# Reading a minibinder's interface with allophanate hydrolase 2 subunit 1

A phenylalanine sits in a surface loop of allophanate hydrolase 2 subunit 1 from Agarivorans, offering its ring to an 86-residue minibinder. Other loops at this target site mix prolines with polar and charged side chains.

Target sequence: MYCIDYVNEDSVLVSSISAPHCQALPDLANFLKNQLTNITDIIVASDTLLCIGNSQTQFESIGISVQQFEVQLSKRTSHQVFDIPVCYAEQLAPDLTAVAQQLQLSVNQAIELHKQSVYKVKMIGFMPGFTYLSGLNPQLKLPRKSTPLSKVPAGSLAIAEDMSAVYPSDSPGGWHIIGQSPIKLFDKHLDPMCPLTVGDQVRFVELSYKEFLSYGDSSD

Starting binder: MSSFPYELPLYDADTGEYLGYFDPDPNAFQANKIEDIRLNEILTLRVEFPDGEEVIFRAKVIAIDPDTNRVQFMQDPDVGLEVIRR

Folding the sequences together gives this model.
């Protein structure tokens, strides 16, 4: 947390004992320069920032701006855990039986290994909302299919190599489809259009097939 | 991500020009003539799949690597994926 001291008529001292907050002091200096006018100088040290104003400086605005930066810093460095509903039922999982056989697992063992992991968003790209999730259990590692599908339905839950993903839109794809999610991970009419960012965590929450079918009804 | 290349021929759907080999996941292609590809270019892409299926979709070029001849693109979610079975 930042400590804010009004040192005299024209100066504000910002300090912290927190390593992340100390490391962010150069960024805070730039934020203050962009947010405020009438700043004469900003002096950054390892655990302090001295903001020097003049007779026109509104010093309470410096404190408010430091608090605004601290809120933004917490959001930027704070990653959330998202629960994504998925269904592994055979009707939604065309590759699951083959994946389990290739890996010498039962279907239920493959499902448990997949849903027990806590995933991390490693990258988003190449299609809006396509999130590459690291953290796939090593027992589920396998190469992409030898023949890709011309159309993977939006919402398809997939694995390949050491990763999992949910397709945000209909697209061609070579990953193994092991289930489907009923939610939209991308909607251009929303802000934000994709709720996930790099570094966020994901857990998959299993739905029954009946729960999946009713999830997409207007009551959802 | 470790993968082997697919041999999926890619064409410009508007001109019929052969563009190279399509690689789904991560939506890239190995360009035949990378010098003809422009950053931010909007392409309507046609991909030939085994068994005669074709897929048509809209894409924007987002990266070009002339050292590897790879082009990365972003599929346009507003233009529906068209599958043509022949």
């Amino acid at each position: 947390m930042y400590c804010i001291d009004y040192v005299n008529e024209d100066s504000v001292l910002v300090s912290s004992i927190s390593a992340p907050h100390c490391q962010a002091l150069p960024d805070l200096a730039n934020f203050l320069k962009n947010q405020l006018t009438n700043i004469t100088d900003i002096i950054v040290a390892s655990d302090t920032l001295l903001c020097i104003g003049n007779s026109q400086t509104q010093f309470e605005s410096i404190g408010i701006s430091v608090q605004q930066f601290e809120v933004q810093l917490s959001k930027r460095t704070s990653h959330q855990v998202f629960d994504i509903p998925v269904c592994y039922a055979e009707q939604l999982a065309p590759d699951l039986t083959a994946v389990a056989q290739q890996l010498q697992l039962s279907v239920n063992q493959a499902i448990e290994l997949h849903k027990q992991s806590v995933y991390k968003v490693k990258m988003i790209g190449f299609m809006p909302g396509f999130t590459y999730l690291s953290g796939l259990n090593p027992q589920l590692k396998l190469p992409r299919k030898s023949t890709p599908l011309s159309k993977v339905p939006a919402g398809s839950l997939a694995i390949a190599e050491d990763m999992s993903a949910v397709y945000p839109s209909d697209s061609p794809g070579g990953w193994h489809i092991i289930g489907q999610s009923p939610i939209k991970l991308f909607d251009k009419h929303l802000d934000p259009m994709c709720p996930l960012t790099v570094g966020d965590q994901v857990r998959f929450v299993e739905l029954s097939y009946k729960e999946f079918l009713s999830y997409g009804d207007s009551s959802d | 991500m470790s993968s082997f290349p697919y041999e999926l021929p890619l064409y410009d759907a508007d001109t019929g020009e052969y563009l190279g080999y399509f690689d789904p996941d991560p939506n890239a292609f190995q360009a035949n003539k990378i010098e003809d590809i422009r950053l931010n270019e909007i392409l309507t892409l046609r991909v030939e799949f085994p068994d005669g299926e074709e897929v048509i979709f809209r894409a924007k070029v987002i990266a070009i690597d002339p050292d590897t001849n790879r082009v990365q693109f972003m599929q346009d979610p507003d233009v529906g994926l068209e599958v043509i079975r022949r």

That phenylalanine is target F126. Each mutant is made from, and compared with, the current lead, meaning the best design so far. Every structure and outcome here is a computed prediction rather than a laboratory measurement.

## V55S and Q75M

With V55S and Q75M, is the binder predicted to become less sticky?

Result: No, stickier, and this mutant becomes the current lead.

Binder V55 rests against target S150, whereas serine hydrogen-bonds to that residue's backbone. On another strand, binder position 75 trades hydrogen bonds with target F126 and D170 for methionine packing on S171 and P172. A hydroxyl suits exposed backbone and a nonpolar chain suits proline, so either substitution may help.

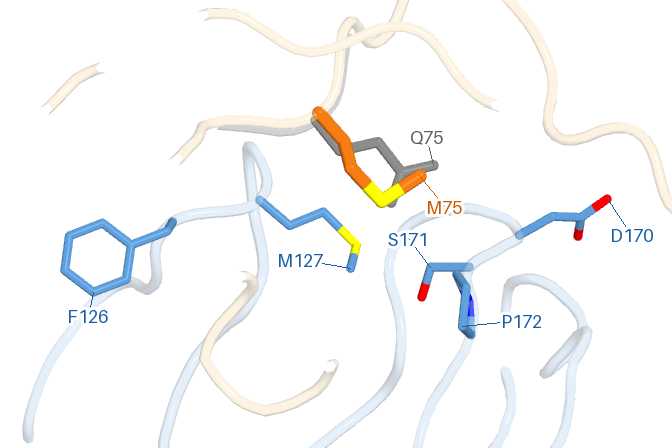
Q75M is shown with the old side chain gray, the new one orange, and target F126, M127, D170, S171 and P172 blue. Throughout, dashed lines are the polar contacts of just the one model drawn; some don't hold up in repeat predictions, and the text doesn't count them.

## S3D, M75Q, L81F and V83I

Should you prioritize S3D, M75Q, L81F and V83I?

Result: No, predicted binding falls sharply.

The binder shifts, its residue 3 loses a hydrogen bond to target E161, and its residue 75 leaves target P172. The larger binder F81 and I83 keep their partners, though their bulk may contribute to the shift.

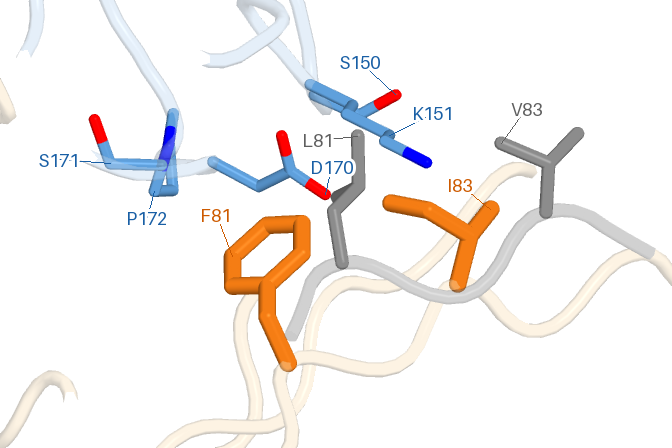
L81F and V83I appear beside target S150, K151 and D170 to P172.

## Y6F and S55N

Are Y6F and S55N bad news for predicted binding?

Result: Yes, very bad news.

The binder can no longer be placed reliably, so there are no new contacts to read. Y6F removes the hydroxyl that reaches the backbone of target K145, and S55N replaces the serine bonded to target S150. Either could matter.

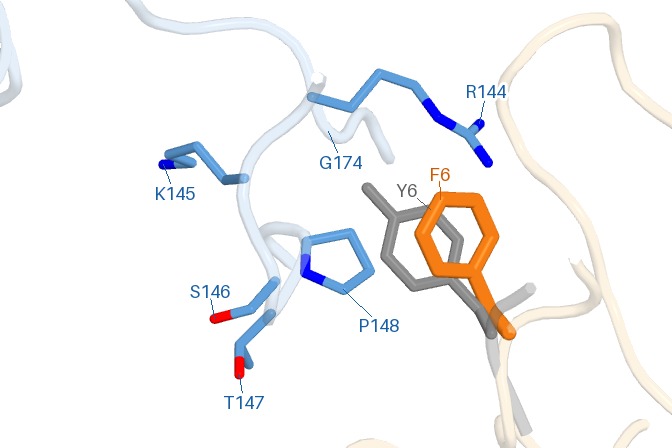
Y6F is overlaid on the current lead's pose, near target R144 to P148 and G174.

## F49S and L81F

Is the mutant with F49S and L81F predicted to bind better, worse or the same?

Result: Far worse.

No dependable arrangement of the complex emerges. In the current lead, the strand residue F49 lies across target P148, L149, S150 and P172. Serine probably cannot cover that proline-rich surface, although L81F may share the blame.

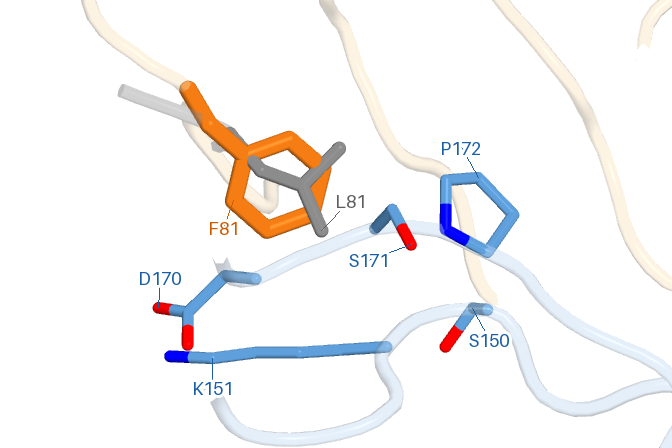
L81F is overlaid on the current lead's pose, near target K151 and D170 to P172.

## Y6F and Q72E

Do Y6F and Q72E tighten or loosen the modelled complex?

Result: They loosen it.

Binder F6 still lies against target R144 and P148 but lacks the hydrogen bond to target K145. Binder position 72 loses its contact with target F126, plausibly because a charged glutamate prefers water to an aromatic face. The salt bridge from binder D25 to target R144 also disappears.

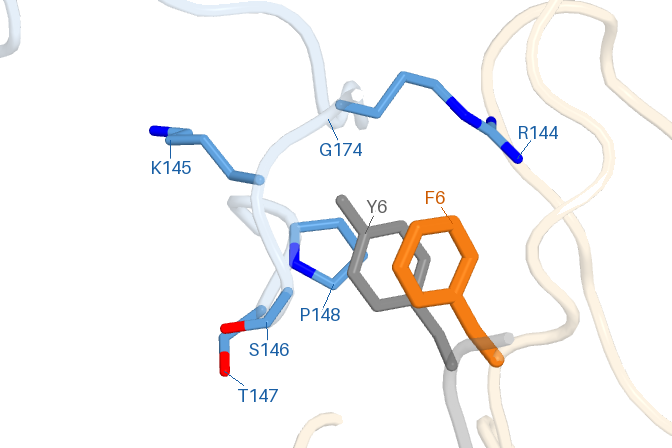
Y6F is drawn with target R144 to P148 and G174.

## E53Y and M74L

Do E53Y and M74L make the binder less sticky in the prediction?

Result: Yes, less sticky.

Binder E53 hydrogen-bonds to target S150, which tyrosine only grazes. Binder L74 keeps methionine's partners, target F126, M127 and P128. That makes E53Y the more obvious suspect, though binder D25 also loses its salt bridge and binder D78 its packing on target K188.

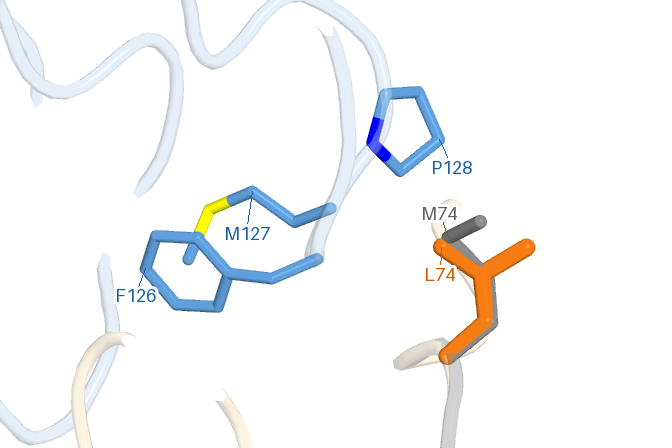
M74L appears near target F126, M127 and P128, with the old binder overlaid on the new pose.

## F49E, P50T, F73L and V83T

Does the mutant with F49E, P50T, F73L and V83T deserve priority?

Result: No, expected binding drops steeply.

Its placement is too uncertain to interpret. F49E puts a charge where a binder ring covers target prolines, which is probably costly. The other substitutions alter binder residues touching target T147, F126, S150 and K151, so the cause is not isolated.

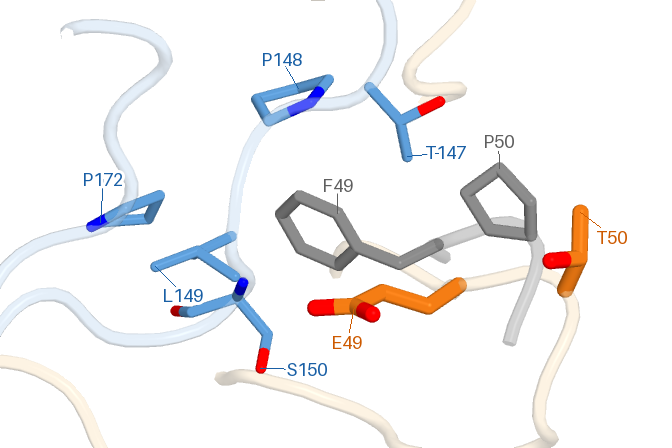
F49E and P50T are overlaid on the current lead's pose, beside target T147 to S150 and P172.

## P26V and V83A

Do P26V and V83A spell trouble for computed binding?

Result: Yes, serious trouble.

Binder loop position 26 now only brushes target F126, and the shortened strand residue 83 leaves target S150 and K151. The binder moves, and its E53 loses the hydrogen bond to target S150. The original packing may help hold it in register.

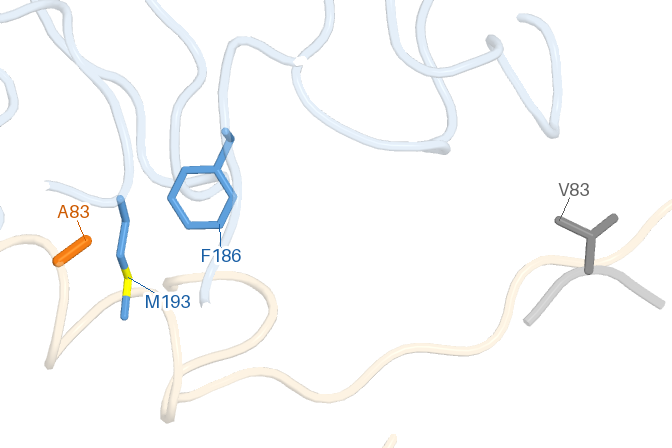
V83A appears with target F186 and M193, with the old binder overlaid on the new pose.

## P5Q, N27M, Q30I and P77I

With P5Q, N27M, Q30I and P77I, is predicted binding better, worse or the same?

Result: Better, and all four substitutions join the current lead.

In the binder's loops, Q5 gains contact with target R144, while I77 adds target S169 to proline's partners, P128 and F186. Isoleucine plausibly suits this largely nonpolar patch. Binder M27 scarcely reaches the target, and I30 makes no lasting contact. The pose also shifts, with binder S2 and S3 gaining hydrogen bonds to target W175 and R144, so no single substitution earns the credit.

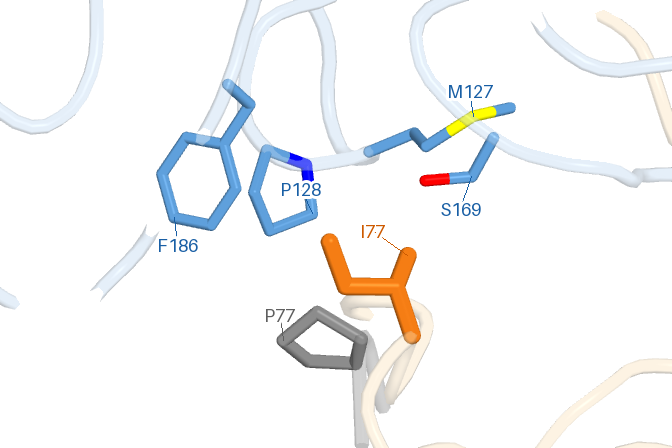
P77I appears near target M127, P128, S169 and F186, with the old binder overlaid on the new pose.

## F49N and I77F

In the model, do F49N and I77F tighten or loosen the complex?

Result: They loosen it greatly.

Binder N49 keeps target S150 but gives up P148, L149 and P172, again suggesting that a polar side chain cannot replace this ring. Binder F77 retains target P128 and F186 but loses S169, which may add to the cost.

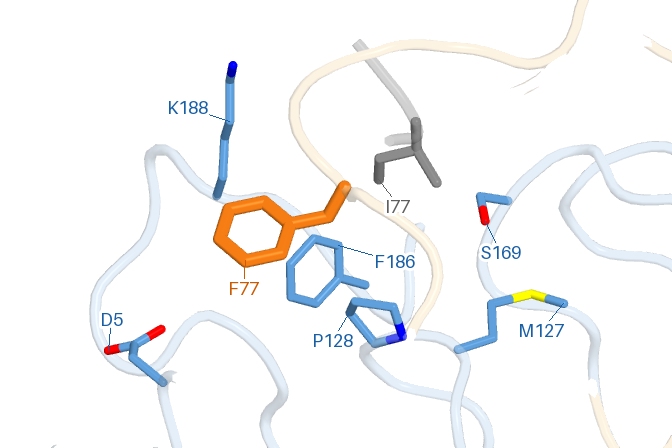
I77F is drawn with target residues including P128, S169, F186 and K188.

## Y6R and D25G

With Y6R and D25G, is the binder expected to become less sticky?

Result: Yes, much less sticky.

Binder Y6 packs along the target loop containing R144 and P148 and hydrogen-bonds to the backbones of target K145 and G174. Arginine merely skims target S146 and T147. D25G removes a salt bridge to target R144, so both substitutions probably worsen the charge match with this basic patch.

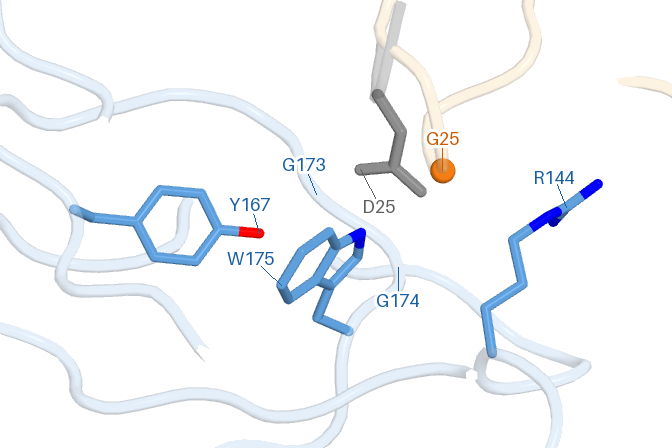
D25G is shown with target R144, Y167, G173, G174 and W175.

## Q5D, L39T, Q72I and L81I

Should Q5D, L39T, Q72I and L81I move a binder up your list?

Result: No, predicted binding falls.

Binder D5 hardly meets target R144 despite their opposite charges. Binder T39 loses leucine's contacts with target E9 and F59, and binder I72 keeps target F126 but loses E60. Binder position 81 retains its partners, so the other losses offer the likelier explanation.

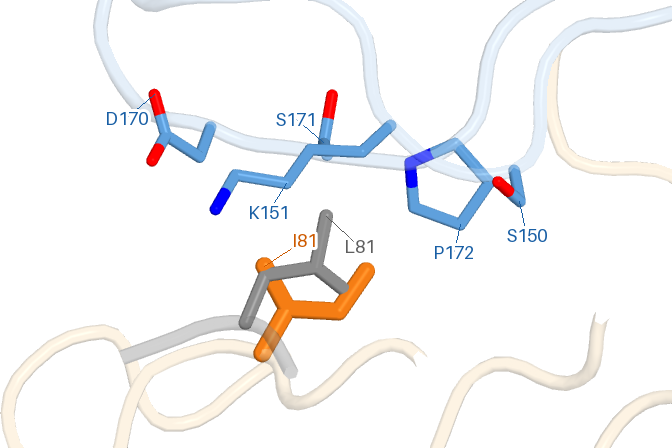
L81I appears beside target S150, K151 and D170 to P172.

## D23E, F73V, D78R and V83I

Are D23E, F73V, D78R and V83I bad news for modelled binding?

Result: Yes, very bad news.

D78R replaces the binder's salt bridge to target K188 with a like charge that barely reaches it. Binder E23 still pairs with target R144, and binder positions 73 and 83 keep their partners. Charge reversal is a plausible cause, although contacts near the binder's N-terminus also disappear.

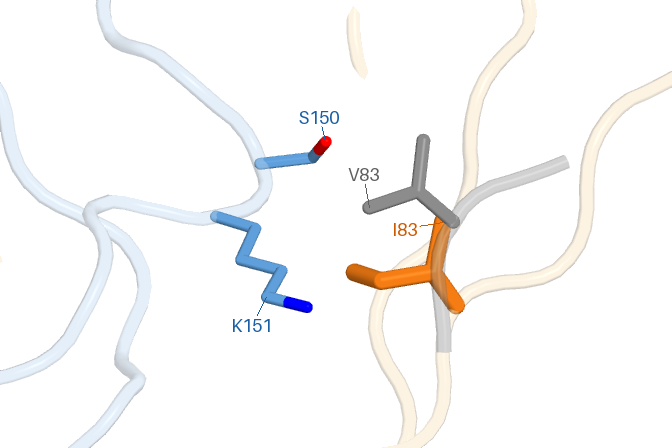
V83I is drawn with target S150 and K151.

## S2W and Y6L

Is the mutant with S2W and Y6L expected to bind better, worse or the same?

Result: Worse.

Binder W2 exchanges serine's hydrogen bond for packing against target Y132, E161 and W175. Binder L6 keeps only target P148, losing tyrosine's hydrogen bonds, and binder F49 leaves target P172. The new packing apparently cannot offset these losses.

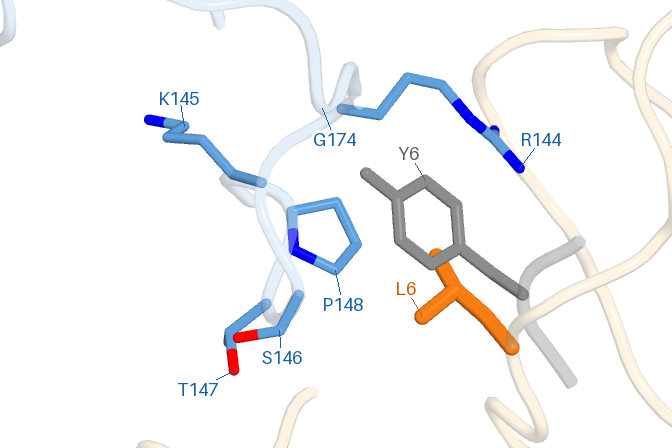
Y6L is shown beside target R144 to P148 and G174.

## S3D, Y6F, M74S and L81I

Do S3D, Y6F, M74S and L81I tighten or loosen the computed complex?

Result: They loosen it.

Binder F6 packs broadly but cannot make tyrosine's hydrogen bonds, and binder D3 loses a backbone hydrogen bond to target R144. Serine at binder position 74 seems too small and polar to cover target F126, M127 and P128. Binder I81 keeps the same partners.

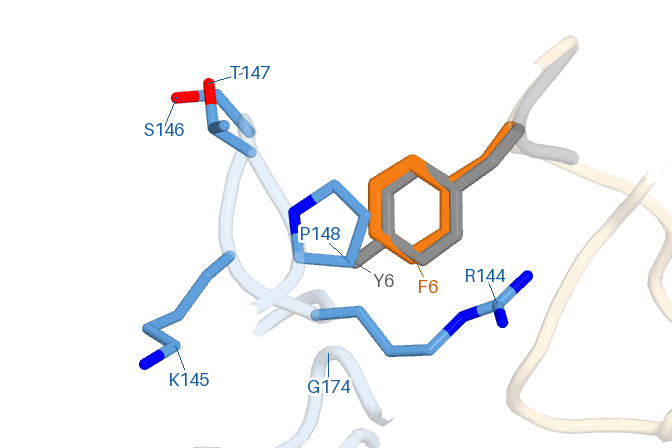
Y6F appears alongside target R144 to P148 and G174.

## F4W, M27F, A63M and V83L

Do F4W, M27F, A63M and V83L leave the modelled binder less sticky?

Result: Yes, far less sticky.

Every side chain grows, yet binder W4 and M63 find no steady contact, and alanine's packing on target E60 is lost. Binder F27 only grazes the target, while L83 keeps its partners. Added bulk may drive the accompanying shift in pose, but the contacts do not explain so large a drop.

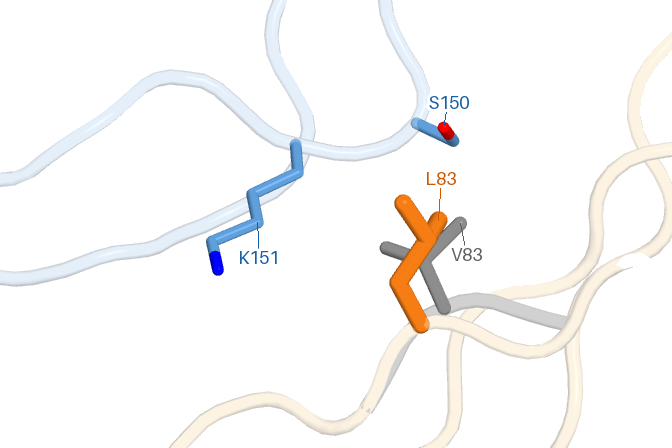
V83L is shown with target S150 and K151.

## M1L, I64R, M74I and D78H

Should you prioritize M1L, I64R, M74I and D78H?

Result: No, computed binding falls.

Binder H78 touches target K188 without the salt bridge. Binder L1 trades target M123 and F126 for M163, binder I74 loses target M127, and binder R64 makes no steady contact. Lost charge pairing and the loss of methionine's flexible reach could both contribute.

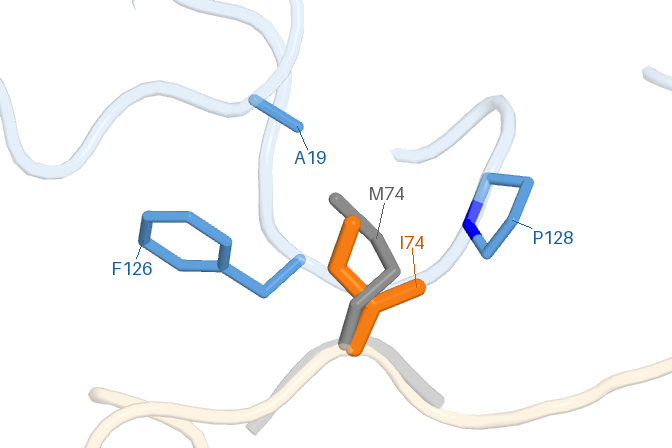
M74I appears near target A19, F126 and P128, with the old binder overlaid on the new pose.

## What this target wants from a binder

The best design carries V55S, Q75M, P5Q, N27M, Q30I and P77I. It is predicted to bind far better than the start, with a confidently modelled interface.

Final binder: MSSFQYELPLYDADTGEYLGYFDPDPMAFIANKIEDIRLNEILTLRVEFPDGEESIFRAKVIAIDPDTNRVQFMMDIDVGLEVIRR

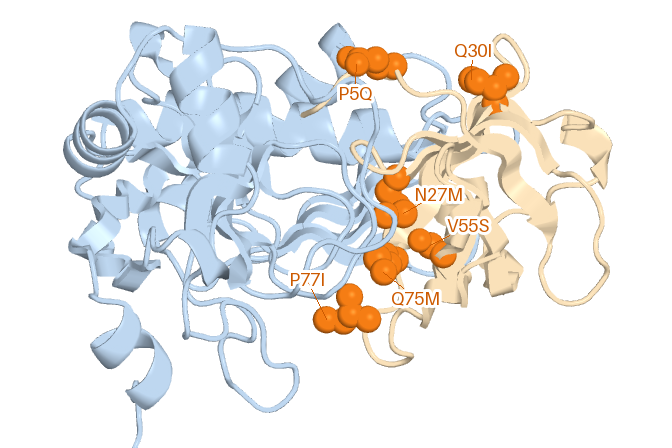
The whole final complex shows the target pale blue, the binder pale orange, and side chains that differ from the start as orange spheres.

The predictions favor nonpolar cover for the target's loops. Binder F49 spans target P148 and P172, binder M74 and M75 lie along the target loop containing F126 and M127, and binder I77 meets target P128 and F186. Binder L81 and V83 sit against target K151, and no mutant replacing either improves the prediction.

They also favor well-placed polar groups: tyrosine at binder position 6 for the backbones of target K145 and G174, and glutamate at 53 and serine at 55 for target S150. Acids suit the basic sites, with binder D23 and D25 facing target R144 and binder D78 facing target K188.

The predictions argue against polar replacements for binder F49, removing the hydroxyl of binder Y6, giving up those acids, and adding bulk where packing already exists. Because every mutant combines substitutions, each of these preferences remains an inference.